Notebook: a nanobody against a bacterial carrier domain

The chemical problem here is a helical surface crowded with acids. Carboxylates sit beside tyrosines, small nonpolar side chains and a few basic residues, so a binder must satisfy charge and cover greasy patches within the same small area. The target is a carrier domain-containing protein from Flavobacteriales, and the sequence shown may be one domain of it. The binder is a nanobody, which meets its target mainly through three loops, CDR1, CDR2 and CDR3. Every structure and every binding effect described here was computed, not measured.

Target sequence: MENQEEVYEKVYGIIADIAECDVKDLSPDTDLSNEMGVTSLMGLEVLVELERNFEVSLDEEILIKMTTPKDIVAILNEELAN

Starting binder, the first template: QVQLQESGGGLVAAGGSLRLSCAASGNSFSNYRMGWYRQAPGKERELVASISVIDFTNYADSVKGRFTISRDNAKNTVYLAMASLKPEDTAVYYCAARNVVLSYRRGSSLGEYDYWGQGTQVTVSS

Here is the predicted structure of the unmutated complex.
């Protein structure tokens, strides 16, 4: 389990790769769909990479909750605590 | 790909200060986690300080309060300000970089850096 800053850095890296943006364009409150153009398909790709990189299992239902990087980190923290 | 060049090393008396610079060539510097490592003769290379893409910093316990890492993305440069230098700080200092956009393909460890500079010698006389 990595510290919170490292979790954010990994999450930003995954989002930036899939959405084809720079990590400097991301913040904890960035609306991924409205500000970065993350589509439903991209969201699924992000979910798959999160599962792989954090070694967690995430239901597809989580996609609707993945509005911002802060939301994603909160989801990950909950899963990693179990 | 990025190339790194350190500068600013030299000989300094104990209690003195130095500022190291690491110039990066290449694009997308803001996507790189940057770090400073050091290696004294006969010792393993150790992390001194790191700075994330979100400007979060981490320091080895031996340098906390004395060293400050910072970055200037507009100049593609990372710095290490070293104050209250001790003879124990004598080492070759290396700049290192990891592209965080691609790092998820290498697993979860943040200790792996892809690019390294040639190093700059810091010698602190007693």
């Amino acid at each position: 389990m990595e510290n919170q800053e490292e979790v954010y850095e990994k999450v930003y890296g995954i989002i930036a790769d899939i959405a084809e943006c720079d990590v400097k364009d991301l913040s904890p409150d960035t609306d991924l769909s409205n500000e970065m153009g993350v589509t439903s398909l991209m969201g699924l790709e992000v979910l798959v990479e999160l599962e792989r990189n954090f070694e967690v299992s995430l239901d597809e239902e989580i996609l609707i909750k993945m509005t911002t990087p802060k939301d994603i980190v909160a989801i990950l923290n909950e899963e990693l605590a179990n | 790909q990025v190339q790194l060049q350190e500068s600013g090393g030299g000989l300094v008396a104990a209690g003195g200060s130095l500022r190291l610079s690491c110039a990066a060539s290449g694009n997308s510097f803001s996507n790189y986690r940057m770090g400073w490592y050091r290696q004294a003769p006969g010792k393993e290379r150790e992390l001194v300080a790191s700075i994330s893409v979100i400007d979060f910093t981490n320091y080895a316990d031996s340098v906390k309060g004395r060293f400050t890492i910072s970055r200037d993305n507009a100049k593609n440069t990372v710095y290490l300000a070293m104050a209250s230098l001790k003879p124990e700080d004598t080492a070759v200092y290396y700049c290192a970089a990891r592209n965080v956009v691609l790092s998820y393909r290498r697993g979860s460890s943040l200790g792996e850096y892809d690019y390294w500079g040639q190093g700059t010698q810091v010698t602190v006389s007693s």

Residues are numbered sequentially along each chain, not by an antibody scheme. On the target, the acids at the site are Glu5, Glu6, Glu9, Asp17, Asp22 and Glu49. Among them lie Tyr8, Tyr12, Ile14, Ala16 and Val23, with the basic residues Lys10, Lys24 and Arg52 close by. The model could not place the starting binder on this surface with any assurance.

Variant 1. The substitution was Tyr104 to Lys, in the binder's CDR3. Per the model, it probably lowered affinity for the target, and the template was kept. Neither version had a reliable placement, so no contacts could be compared. One inference is that lysine's positive charge did not make up for the lost aromatic ring.

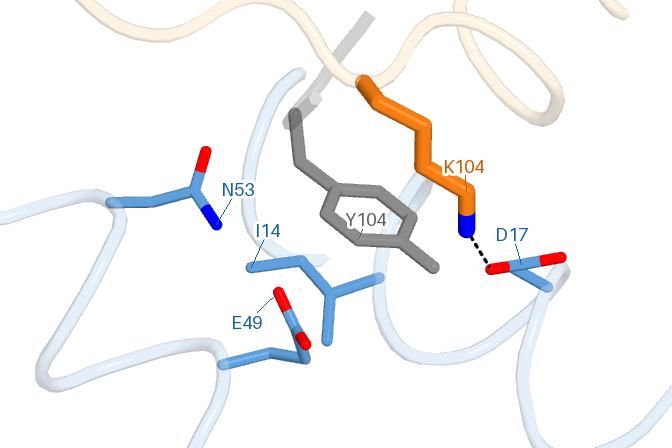
Close-up of Tyr104 to Lys, with the old side chain in gray, the new one in orange, and target residues Ile14, Asp17, Glu49 and Asn53 in blue. The close-ups each come from a single predicted structure, whose polar contacts are dashed; the description keeps to bonds found in a majority of the models.

Variant 2. The substitution was Asn31 to Val, in the binder's CDR1. The predicted binding call against the target was a loss, and the template stayed as it was. Again neither pose could be trusted. Valine cannot hydrogen-bond through its side chain as asparagine can, which may have mattered.

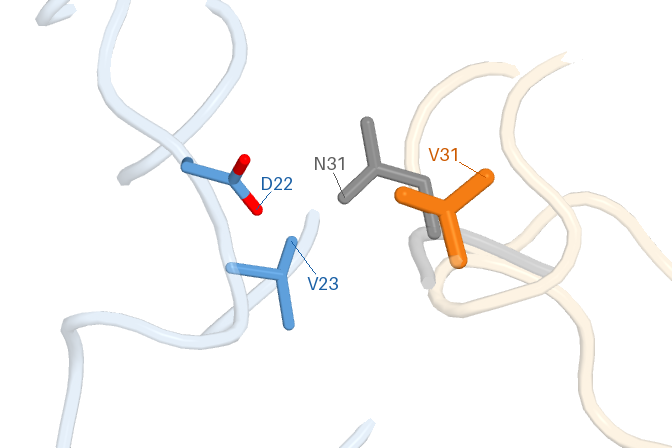
Close-up of Asn31 to Val, with target residues Asp22 and Val23.

Variant 3. The substitution was Val53 to Arg, in the binder's CDR2. In comparison to the template, this binder showed a predicted loss of affinity for the target and was set aside. A long, charged side chain replaced a compact, nonpolar one. With no dependable pose on either side, the contacts could not say why that hurt.

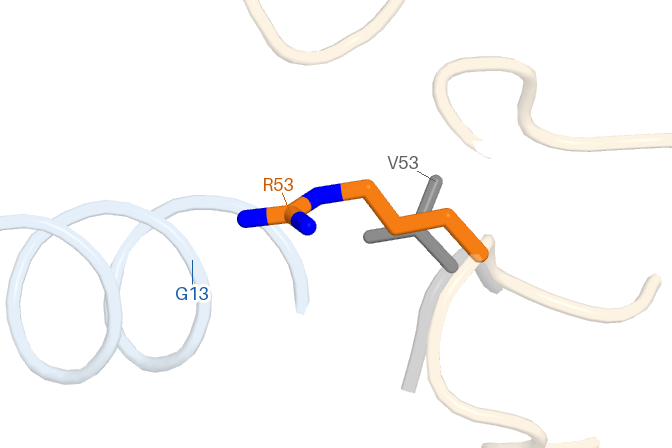
Close-up of Val53 to Arg, with the old binder laid onto the new pose and target residue Gly13.

Variant 4. The substitution was Val101 to Asn, in the binder's CDR3. Per the model, it probably lowered affinity for the target, so the template did not change. Asparagine is polar but uncharged. Both placements were uncertain, and no contact accounted for the result.

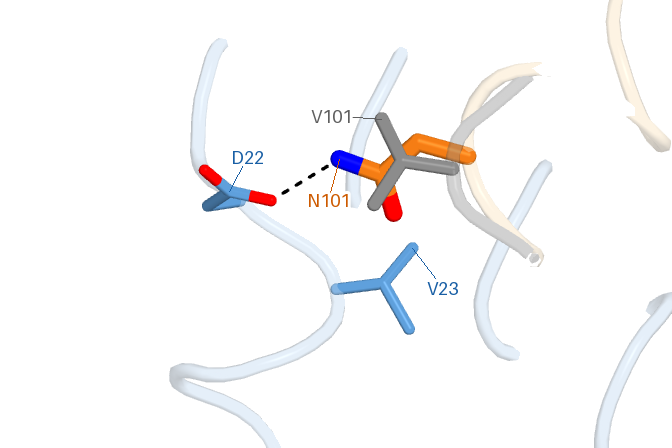
Close-up of Val101 to Asn, with the old binder laid onto the new pose and target residues Asp22 and Val23.

Variant 5. The substitution was Arg33 to Tyr, in the binder's CDR1. The predicted binding call against the target was a loss, and the template was retained. No trustworthy contacts existed before or after. On a surface this acidic, giving up a positive charge is a plausible cause.

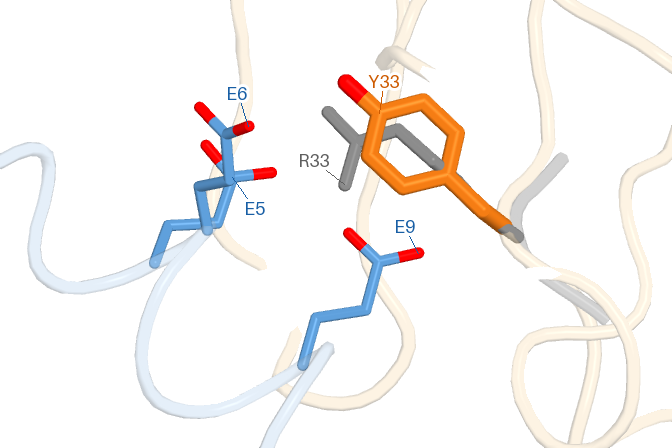
Close-up of Arg33 to Tyr, with target residues Glu5, Glu6 and Glu9.

Variant 6. The substitution was Val101 to Lys, at the CDR3 position where asparagine had been tried. In comparison to the template, this binder showed a predicted gain in affinity for the target, and it became the new template. It also had a pose the model could stand behind. The binder's Lys101 lay against the target's Ala16 and Asp17, and its side chain hydrogen-bonded to the backbone of Cys21. The positive charge probably suited the neighboring Asp17, something neutral asparagine could not offer.

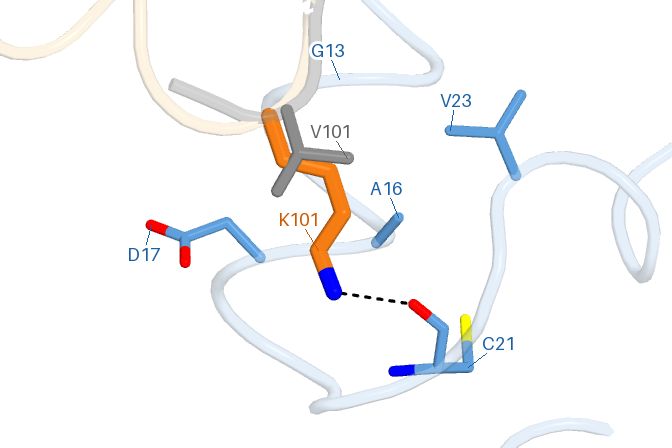
Close-up of Val101 to Lys, with target residues Gly13, Ala16, Asp17, Cys21 and Val23.

Variant 7. The substitution was Ser30 to Glu, in the binder's CDR1. Per the model, it probably lowered affinity for the target by a large margin, and the template was kept. In the template, Ser30 hydrogen-bonded to the target's Asp22 and rested against Lys24. With glutamate the reliable pose disappeared, perhaps because a second acid beside Asp22 was repelled.

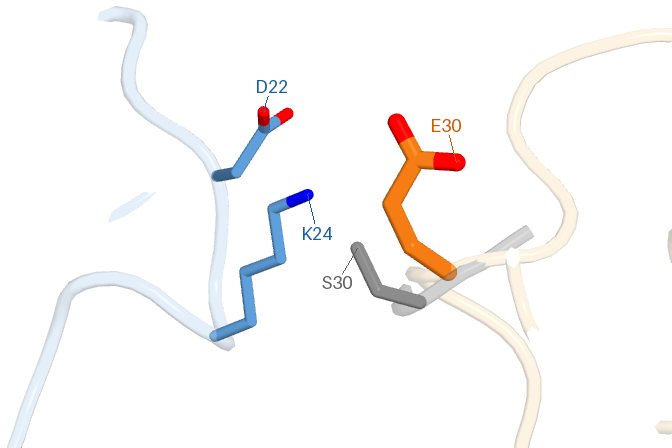
Close-up of Ser30 to Glu, with target residues Asp22 and Lys24.

Variant 8. The substitution was Lys101 to Asp, which reversed the charge at this CDR3 position. The predicted binding call against the target was a large loss, and the template stayed. Lys101's contacts with the target's Ala16, Asp17 and Cys21 could no longer be placed with confidence. Repulsion between the new aspartate and Asp17 is the likely reason.

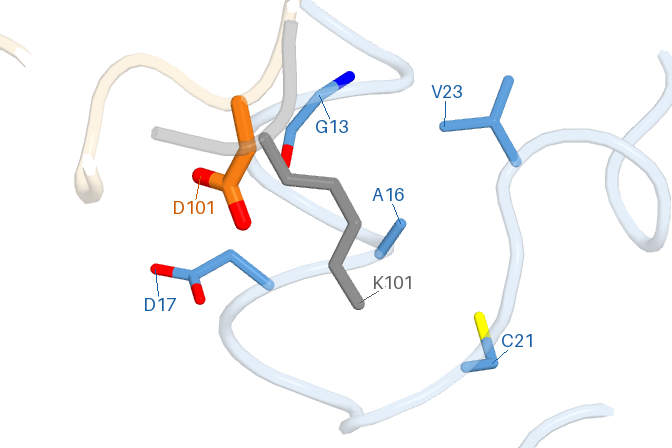
Close-up of Lys101 to Asp, with the variant laid onto the earlier design's pose and target residues Gly13, Ala16, Asp17, Cys21 and Val23.

Variant 9. The substitution was Ser28 to Arg, in the binder's CDR1. In comparison to the template, this binder showed a predicted loss of affinity for the target and was not carried forward. Ser28 had made only glancing contact with the target's Asp22, and arginine left no dependable pose. Opposite charges would have suggested a benefit, so the contacts do not explain this result.

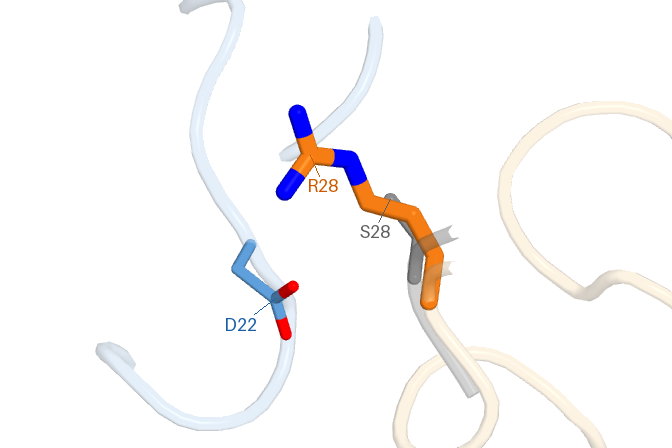
Close-up of Ser28 to Arg, with target residue Asp22.

Variant 10. The substitution was Val53 to Tyr, in the binder's CDR2. Per the model, it probably lowered affinity for the target, and the template was retained. Val53 had nestled against the target's Glu9 and Val23, while its backbone hydrogen-bonded to Glu9. The tyrosine version had no reliable pose. Its much larger side chain may not have fitted where valine did.

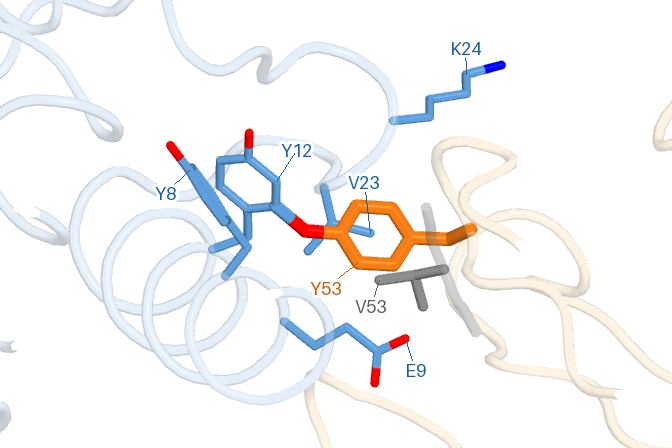
Close-up of Val53 to Tyr, with target residues Tyr8, Glu9, Tyr12, Val23 and Lys24.

Variant 11. The substitution was Ile54 to Pro, next door in CDR2. The predicted binding call against the target was a loss, and the template did not change. Ile54 had covered parts of the target's Glu5 and Tyr12, and with proline the placement became unreliable. Proline's rigid ring restricts the loop and reaches less far, which may be why.

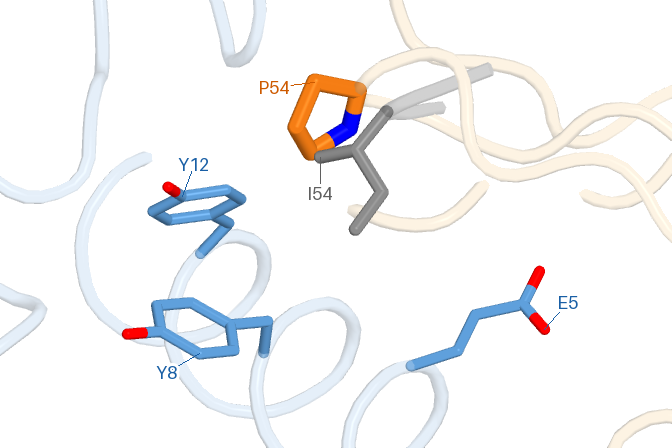
Close-up of Ile54 to Pro, with target residues Glu5, Tyr8 and Tyr12.

Variant 12. The substitution was Arg98 to Val, at the start of the binder's CDR3. In comparison to the template, this binder showed a large predicted gain in affinity for the target and became the new template. The result is surprising, because Arg98 had formed a salt bridge with the target's Glu9 and Val98 held no lasting contact at all. The contacts leave the gain unexplained.

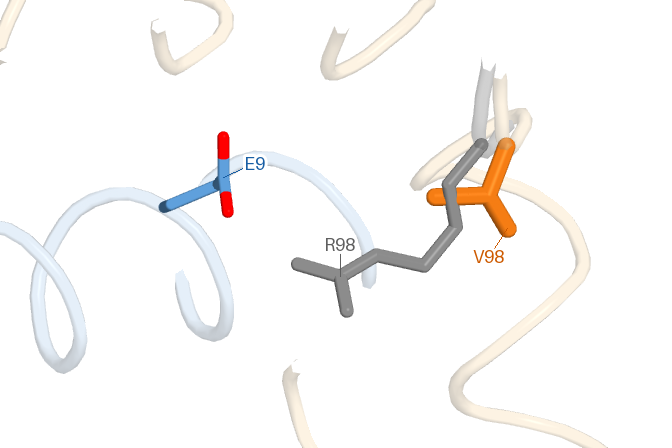
Close-up of Arg98 to Val, with target residue Glu9.

Variant 13. The substitution was Arg33 to Lys, in CDR1, which kept the positive charge. Per the model, it probably lowered affinity for the target by a large margin, so the template was kept. Arg33 had both packed against the target's Glu9 and paired with it in a salt bridge, whereas Lys33 only grazed it. Charge alone was apparently not enough; arginine's broader head group seems to matter.

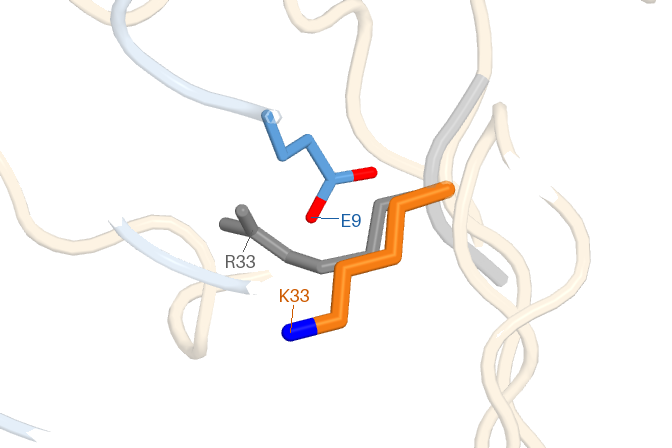
Close-up of Arg33 to Lys, with target residue Glu9.

Variant 14. The substitution was Ile54 to Leu, in CDR2. The predicted binding call against the target was a gain, and this binder became the new template. Ile54 had been touching the target's Tyr12; Leu54 touched both Tyr8 and Tyr12. The extra nonpolar contact with a second aromatic ring probably helped.

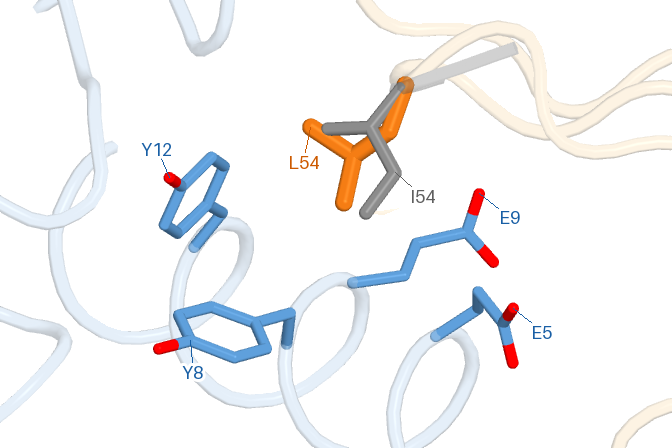
Close-up of Ile54 to Leu, with target residues Glu5, Tyr8, Glu9 and Tyr12.

Variant 15. The substitution was Leu102 to Lys, in the binder's CDR3. In comparison to the template, this binder showed a predicted gain in affinity for the target and was carried forward as the new template. Neither side chain had a lasting contact with the target, so no contact explains the gain. A general attraction between the added positive charge and the acidic surface is possible, but unproven.

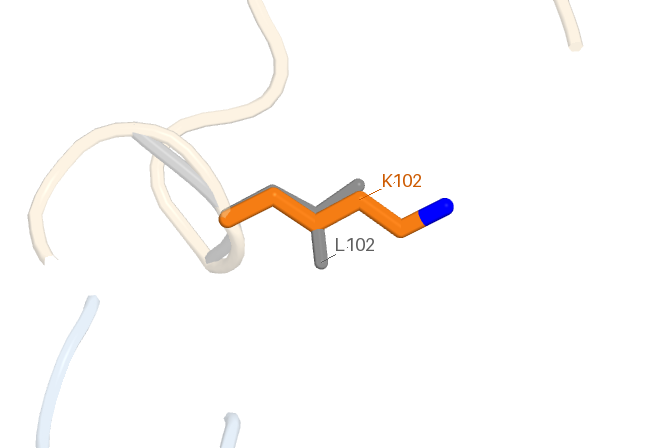
Close-up of Leu102 to Lys, with no target residue close enough to be drawn.

Variant 16. The substitution was Tyr104 to Gly, in CDR3. Per the model, it probably lowered affinity for the target by a large margin, and the template stayed. Tyr104 had covered the target's Gly13, Ile14, Asp17, Glu49 and Asn53, and had hydrogen-bonded to Asp17. Glycine kept only backbone hydrogen bonds, to Arg52 and Asn53, and the pose shifted. Without a side chain, it could not replace the ring's broad coverage.

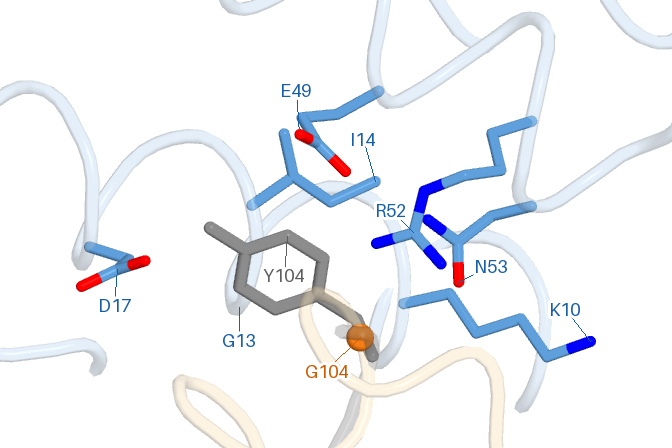
Close-up of Tyr104 to Gly, with target residues Lys10, Gly13, Ile14, Asp17, Glu49, Arg52 and Asn53.

Variant 17. The substitution was Val53 to Asn, in CDR2. The predicted binding call against the target was a large loss, and the template was retained. Val53's packing on the target's Glu9 and Val23, and its backbone hydrogen bond to Glu9, gave way to an unreliable pose. Asparagine is close to valine in size but polar, so it probably suited Val23 less well.

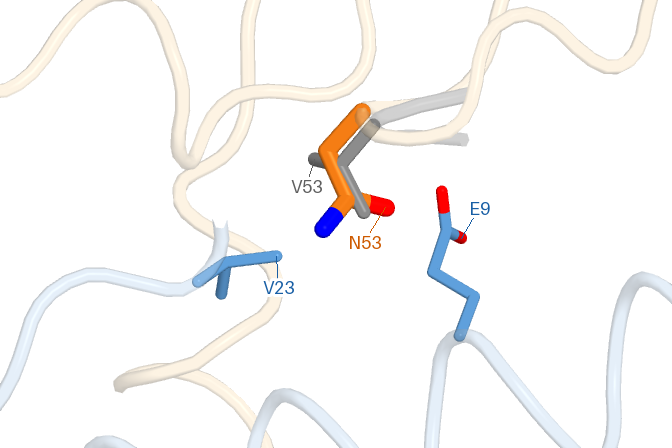
Close-up of Val53 to Asn, with the variant laid onto the earlier design's pose and target residues Glu9 and Val23.

Variant 18. The substitution was Arg105 to Tyr, in CDR3. In comparison to the template, this binder showed a large predicted loss of affinity for the target and was set aside. Arg105 had formed a salt bridge with the target's Asp17 and a backbone hydrogen bond to Arg52. Tyr105 still hydrogen-bonded to Asp17 and packed on Asp17 and Glu49, but it had no positive charge to offer. Elsewhere, the binder's Ser30 lost its hydrogen bond to Asp22, and Asn31 its packing on Val23.

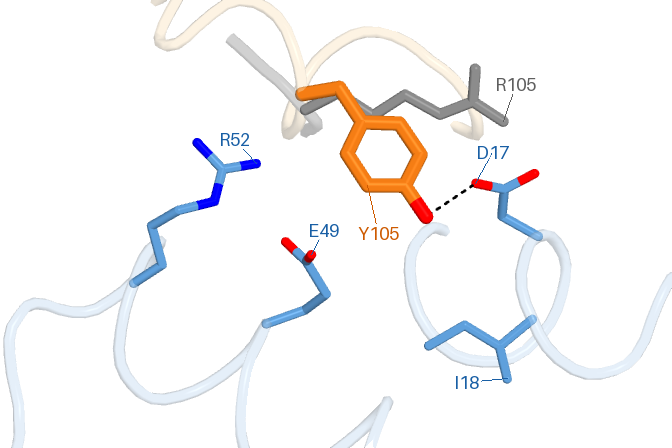
Close-up of Arg105 to Tyr, with target residues Asp17, Ile18, Glu49 and Arg52.

The overall best was therefore the template from variant 15, carrying Val101 to Lys, Arg98 to Val, Ile54 to Leu and Leu102 to Lys. Its predicted affinity was far better than the starting binder's, and its pose was a confident one.

Final binder: QVQLQESGGGLVAAGGSLRLSCAASGNSFSNYRMGWYRQAPGKERELVASISVLDFTNYADSVKGRFTISRDNAKNTVYLAMASLKPEDTAVYYCAAVNVKKSYRRGSSLGEYDYWGQGTQVTVSS

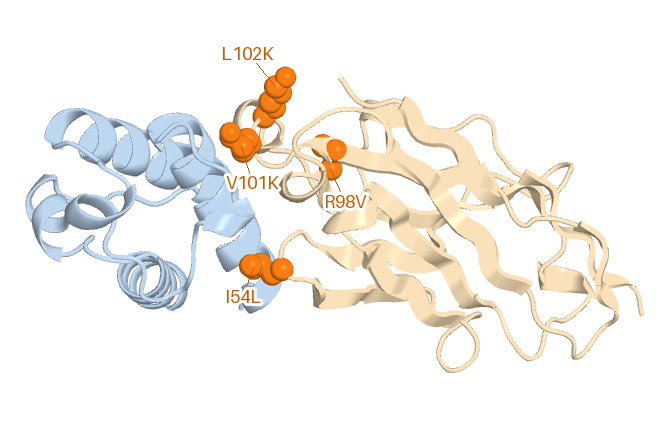
The whole final complex, with the target in pale blue, the binder in pale orange, and the side chains that differ from the start as orange spheres.

What this target wants from a binder, as far as the predictions go, is positive charge at particular points and nonpolar or aromatic cover between them. They favor arginine at 33, facing the target's Glu9, where neither lysine nor tyrosine served as well. They favor arginine at 105 and lysine at 101, both near Asp17. At 104 they favor tyrosine, whose ring spans the surface from Gly13 to Asn53; lysine and glycine both fell short.

In CDR2, the predictions favor a compact nonpolar side chain at 53, since arginine, tyrosine and asparagine all lost ground, and leucine at 54, against Tyr8 and Tyr12. In CDR1 they favor serine at 30, beside Asp22, and asparagine at 31, by Val23, though the valine tested there was judged before a reliable pose existed.

They advise against acids at 30 and 101, proline at 54, and the assumption that any added positive charge will help: arginine was unfavorable at 28 and 53, and replacing it at 98 brought a large predicted gain. That gain, like the one from lysine at 102, has no explanation in the contacts and is best treated as an observation, not a rule.